The target was a type II toxin-antitoxin system RelE/ParE family toxin from Roseateles.

Target sequence: MRFALSTQAFHDLAAILDRIRAENPLAAERYGRLFRRTFGTLAAMPGIGTRADGAGTLEFTFQRNYRIVYRPAGSTIWITRVVHVARMRSHALGSG

Starting binder sequence: DRLEREFEERRAELIRPFKLMGDVDYTLEAREVESDGSRRVVFILKLRNDDGTVTEVIVELPLR

All structures and binding outcomes here were predicted by a computer model rather than measured.

## Variant 1

Swapping Glu13 to Tyr in the binder's helix ranked lower than the starting design, which remained the reference. Glutamate had only grazed target Phe10 and His11, whereas tyrosine packed against both and hydrogen-bonded to His11. However, binder Leu61 lost its contact with Phe10, which may have outweighed the gain.

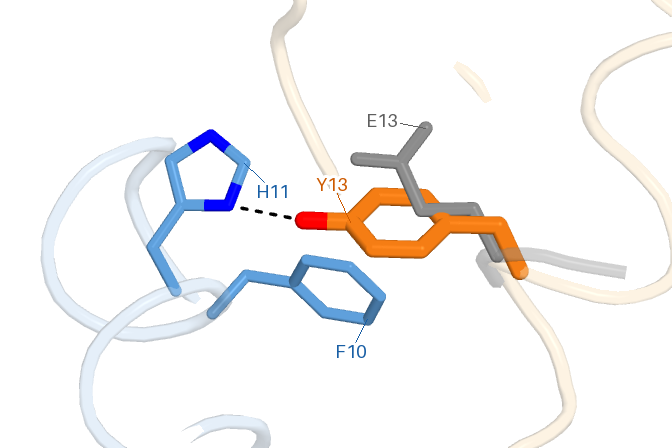
Binder Glu13 to Tyr beside target Phe10 and His11, with the old side chain gray, the new one orange and target residues blue. Each close-up shows one of several predicted models, with close polar atoms joined by dashes; the text goes by what most predictions agree on, which may be fewer bonds.

## Variant 2

Val54 to Ala and Ile58 to Thr, both in the binder's third strand, greatly reduced predicted binding. Val54 had only brushed target Met1, but Ile58 had rested on target Arg2 and Ala4 while pairing its backbone with Phe3 and Leu5. Smaller side chains may have supported this strand poorly, though the variant could not be placed reliably.

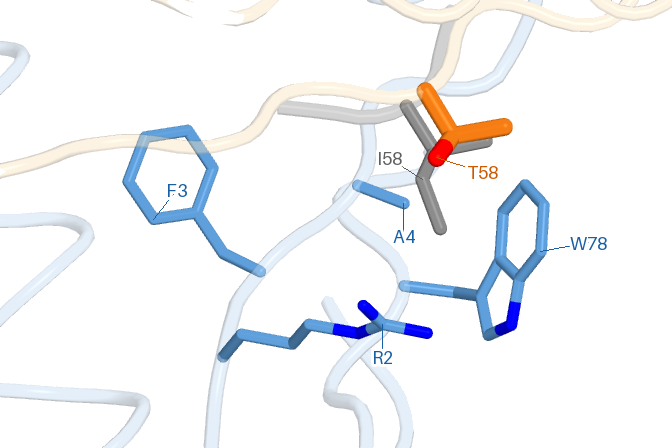
Binder Ile58 to Thr with target Arg2, Phe3, Ala4 and Trp78.

## Variant 3

With Leu47 to His in the second strand and Thr55 to Leu in the third, the binder ranked far worse. In the reference, Leu47 lay against target Arg36 and Thr55 against target Phe3. Histidine is more polar than leucine, and leucine lacks threonine's strand-favoring beta branch. Either could have mattered, but the new contacts were uncertain.

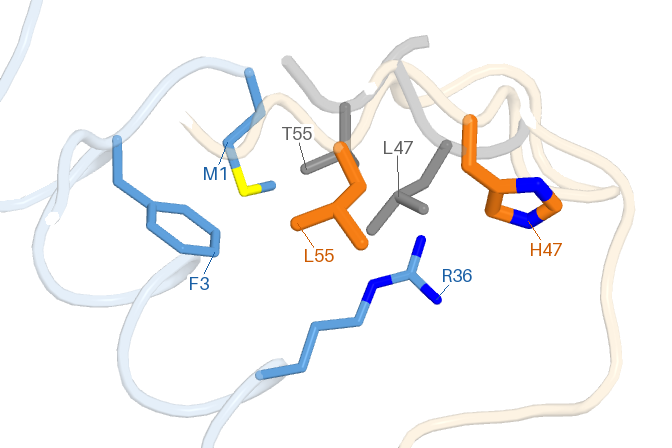
Binder Thr55 to Leu and Leu47 to His, overlaid on the reference pose, near target Met1, Phe3 and Arg36.

## Variant 4

Met21 to Gln in the helix and Leu61 to Met in the third strand were together predicted to destabilize the complex. Met21 had contacted target Gly32 and Arg36, and Leu61 target Thr7 and Phe10. A polar amide may have been a poor substitute for methionine's nonpolar packing, but no dependable structure emerged and neither swap was tested alone.

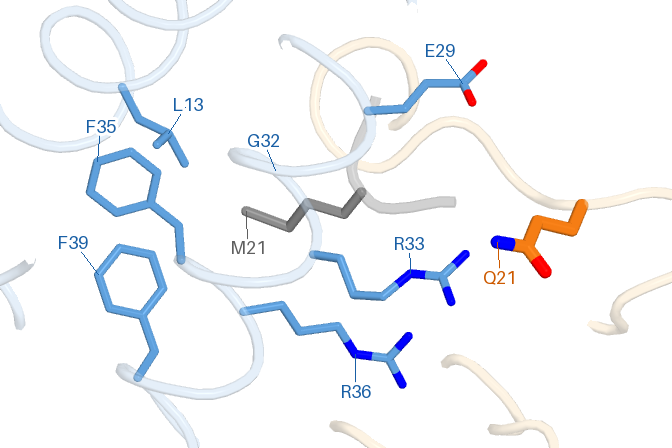
Binder Met21 to Gln, overlaid on the reference pose, among target residues including Gly32, Phe35, Arg36 and Phe39.

## Variant 5

A binder carrying Asn49 to Ala in the second strand and Val59 to Trp in the third was predicted to bind much more weakly. Asn49 had made only glancing contact with target Arg36, while Val59 sat against target Phe10. Tryptophan may have been too bulky there, although the binding geometry was too uncertain to tell.

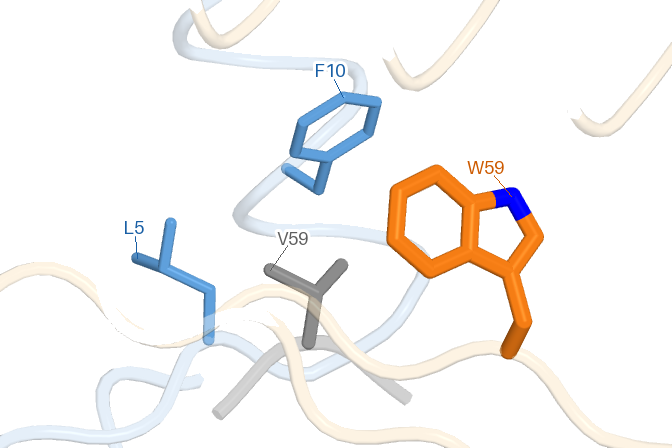
Binder Val59 to Trp, overlaid on the reference pose, beside target Leu5 and Phe10.

## Variant 6

The single helix swap Leu14 to Phe ranked far lower. Leucine had packed against target Phe10, and the variant gave no trustworthy placement. A larger, rigid ring plausibly crowded the space between the binder's helix and that target side chain.

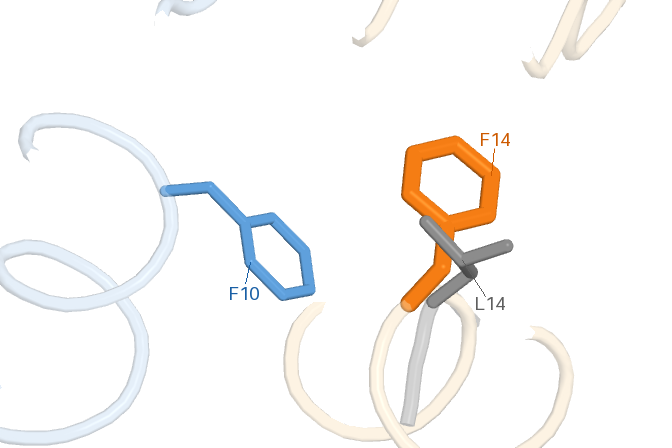
Binder Leu14 to Phe next to target Phe10.

## Variant 7

Phe18 to Ala in the helix, combined with Ile58 to Pro in the third strand, sharply reduced predicted binding. Phe18 had lightly touched target Leu5 and Phe10. The new contacts were unresolved, but proline lacks the amide hydrogen needed to preserve Ile58's full backbone pairing with target Phe3 and Leu5. That was a likely cause, though losing the ring may have contributed.

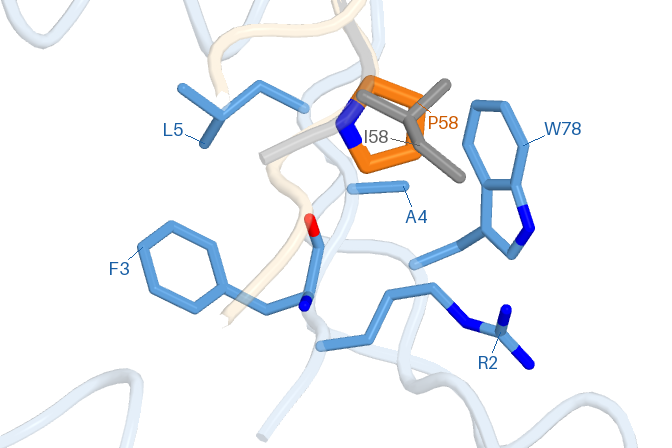
Binder Ile58 to Pro, overlaid on the reference pose, with target Arg2 through Leu5 and Trp78.

## Variant 8

Leu14 to Val in the helix and Asp23 to Ala in a loop ranked higher, and both entered the reference. Valine only skimmed target Phe10, and position 23 had no lasting target contact before or after. Elsewhere, binder Phe18 settled onto target Leu5, while binder Met21 gained packing with target Phe39 and a backbone hydrogen bond to Arg36. Binder Ile58 and Glu60 lost packing with target Arg2 and Trp78, respectively.

A smaller residue at 14 may have let the helix seat better, consistent with variant 6, but the swaps' effects were not separated.

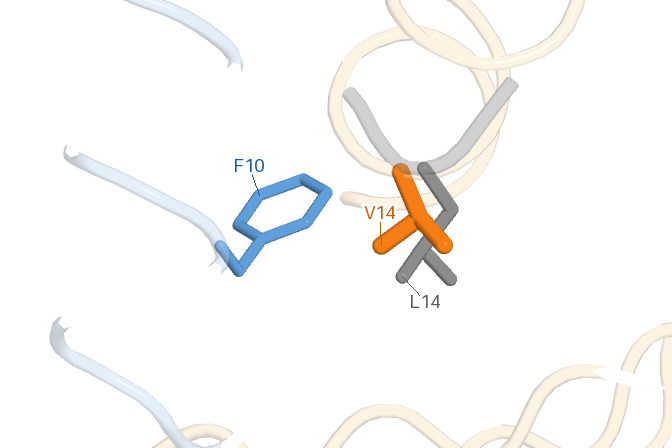
Binder Leu14 to Val next to target Phe10.

## Variant 9

Glu13 to Tyr, repeated on the new reference, left predicted binding essentially unchanged. Tyrosine again turned a light touch into packing with target Phe10 and His11, plus a hydrogen bond to His11. Nothing was lost elsewhere this time, perhaps explaining the milder result, yet the added contacts brought no benefit and the swap was dropped.

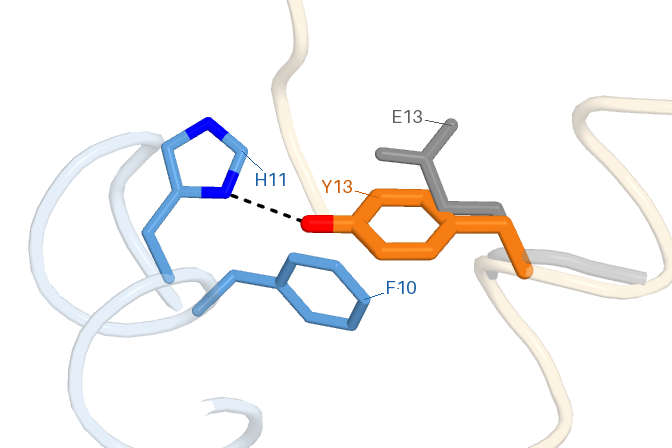
Binder Glu13 to Tyr with target Phe10 and His11.

## Variant 10

The third-strand pair Ile58 to Arg and Glu60 to Asp ranked far worse. Arginine kept the backbone pairing and the contact with target Ala4, and both new side chains reached target Trp78. Aspartate still hydrogen-bonded to target Leu5 and Thr7 but lost the backbone-to-backbone bond with Thr7. Its poor strand propensity may have loosened this end of the pairing.

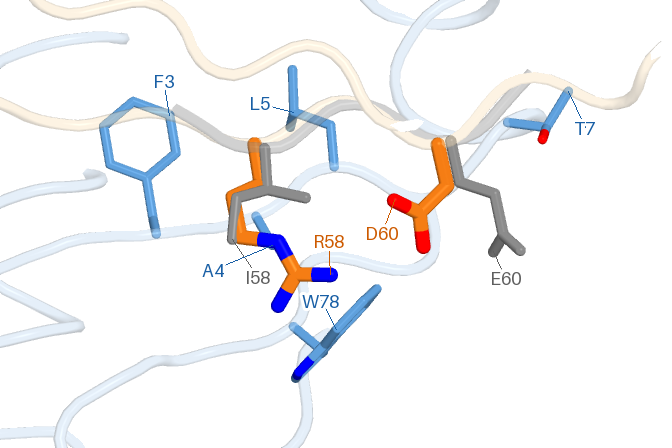
Binder Ile58 to Arg and Glu60 to Asp with target Phe3, Ala4, Leu5, Thr7 and Trp78.

## Variant 11

Leu20 to Glu in the helix, together with Ile58 to Arg, ranked level with the reference and was not kept. Glutamate still lay against target Leu17 and replaced packing on target Arg21 with a salt bridge. Arg58 reproduced isoleucine's contacts, suggesting that backbone pairing mattered more there than a hydrophobic side chain.

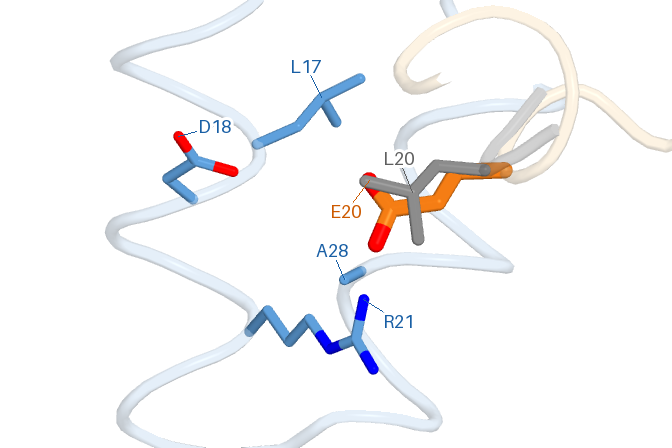
Binder Leu20 to Glu near target Leu17, Asp18, Arg21 and Ala28.

## Variant 12

When Ile58 to Arg came with Glu60 to Tyr, predicted binding was about the same, so the reference stood. Both residues preserved the strand's hydrogen bonds, and tyrosine added packing with target Trp78. Elsewhere, salt bridges to target Arg33 and Arg36 gave way to other contacts with Phe35 and Arg36. Since this variant differed from variant 10 only at position 60, the earlier drop pointed to aspartate.

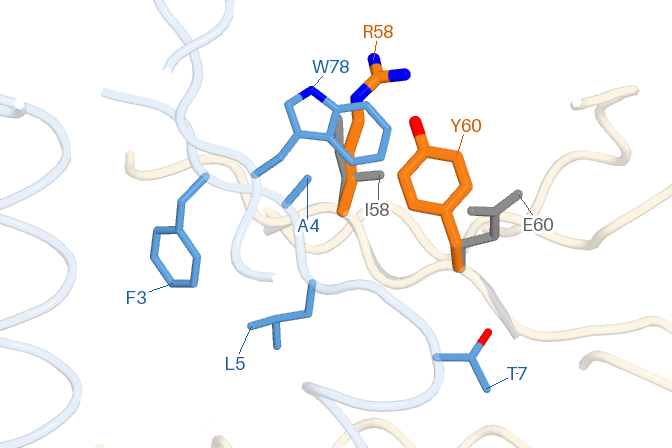
Binder Glu60 to Tyr and Ile58 to Arg with target Phe3, Ala4, Leu5, Thr7 and Trp78.

## Variant 13

Pro17 to Leu, in the binder's helix, was predicted to stabilize the complex and was carried forward. Leucine retained proline's contacts with target Phe10 and Ala14 and also reached Leu13. It probably filled this hydrophobic patch better, and may have regularized the helix. Binder Val14, Met21 and Leu47 gained packing with target Phe10, Phe35 and Arg36, respectively. Binder Asp50 and Asp51 lost their salt bridges, and Asn49 its packing with target Arg36.

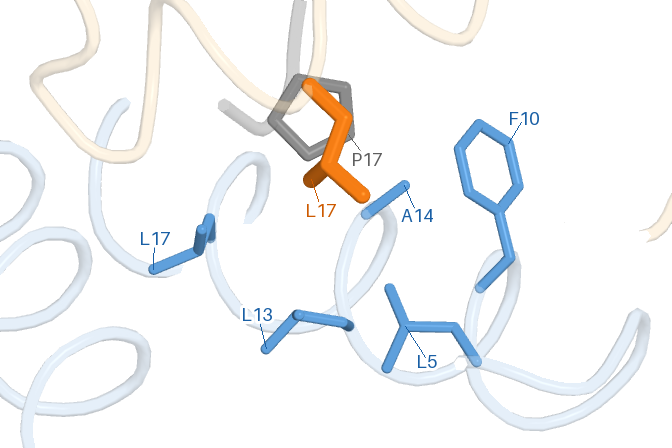
Binder Pro17 to Leu among target Leu5, Phe10, Leu13, Ala14 and Leu17.

## Variant 14

The helix swaps Glu6 to Arg and Phe18 to Met improved predicted binding, and both joined the reference. Position 6 made no persistent target contact in either form, and methionine touched target Leu5 less than phenylalanine had. Binder Asn49 gained a hydrogen bond to target Arg36, but the contacts did not clearly explain the improvement or assign it to either swap.

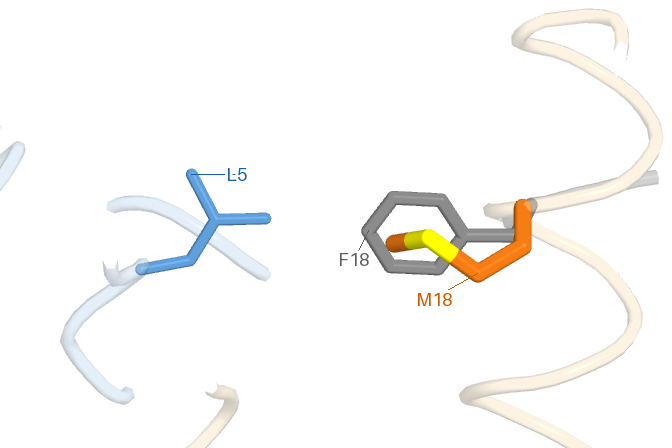
Binder Phe18 to Met beside target Leu5.

## Variant 15

Asp50 to Pro, in a binder loop, made no appreciable difference to the ranking and was not retained. Neither residue engaged the target steadily, and the loop apparently tolerated both the lost charge and a stiffer backbone.

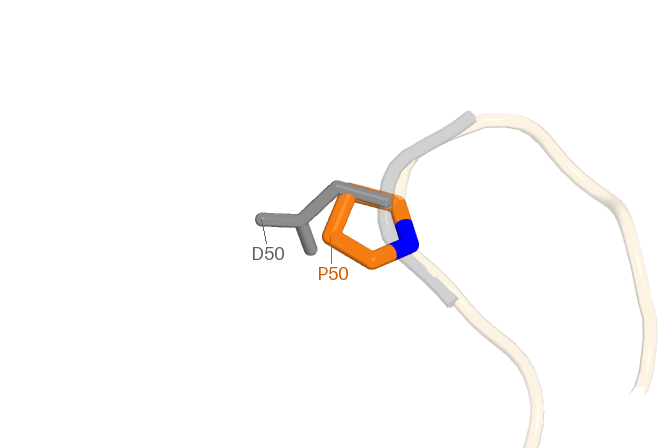
Binder Asp50 to Pro, with no target residue near enough to show.

## Variant 16

With Phe7 to Ala and Leu20 to Ala in its helix, the binder was predicted to bind about as tightly as the reference, which stayed. Position 7 had no stable target contact either way. Ala20 traded packing on target Leu17 for faint contacts nearby, and binder Met21 lost target Phe35. As in variant 11, position 20 appeared permissive.

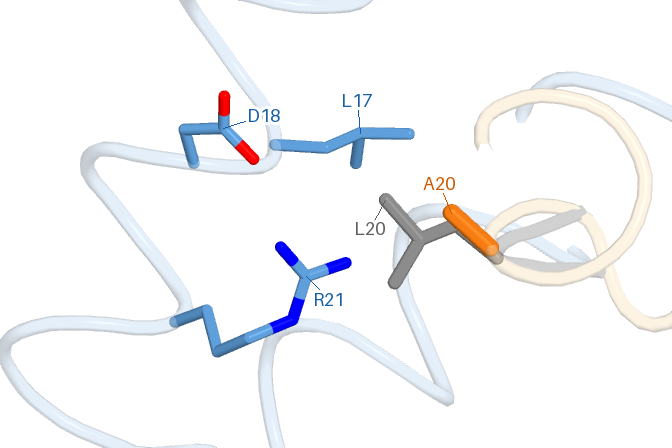
Binder Leu20 to Ala near target Leu17, Asp18 and Arg21.

## Variant 17

Swapping the binder's Leu17 to Lys was predicted to destabilize the complex severely. Lysine kept contact with target Phe10 and Ala14 but no longer reached Leu13. It formed a salt bridge with target Asp18 as binder Arg16 lost its own, and brought positive charge close to target Arg21. Binder Met21 also lost target Phe35. The swap apparently sacrificed hydrophobic packing and added repulsion merely to exchange one salt bridge for another, and leucine stayed.

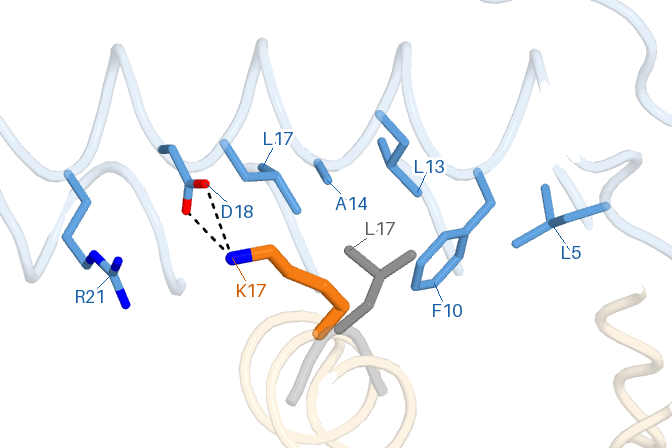
Binder Leu17 to Lys among target residues including Phe10, Leu13, Ala14, Asp18 and Arg21.

## Final design and guidance

Variant 14 was the best design and ranked far higher than the start. It carried Glu6 to Arg, Leu14 to Val, Pro17 to Leu, Phe18 to Met and Asp23 to Ala, and its interface was predicted with confidence.

Final binder sequence: DRLERRFEERRAEVIRLMKLMGAVDYTLEAREVESDGSRRVVFILKLRNDDGTVTEVIVELPLR

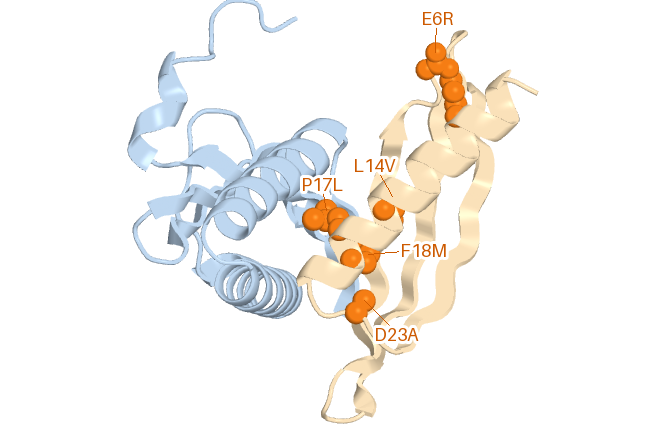
The final complex, with the target pale blue, the binder pale orange and side chains changed from the start as orange spheres.

The predictions favored a binder that paired a strand with the target's N-terminal strand and laid a helix against its hydrophobic helical surface. Binder positions 56, 58 and 60 supplied the backbone pairing, Glu56 added a salt bridge to target Arg2, and Val59 and Leu61 covered target Phe10. In the helix, the preferred combination was a compact nonpolar residue at 14, leucine at 17 and methionine at 21, which reached target Leu13, Phe35, Arg36 and Phe39. Binder Arg16 paired with target Asp18, while binder positions 20 and 50 tolerated change.

The clearest things to avoid were phenylalanine at 14, lysine at 17 and aspartate at 60. Proline or threonine at 58, tryptophan at 59, glutamine at 21, histidine at 47 and leucine at 55 were suspect, though seen only in paired swaps. Overall, the predictions favored intact strand pairing and well-fitted nonpolar side chains around target Phe10 and Leu13 over extra bulk or charge there.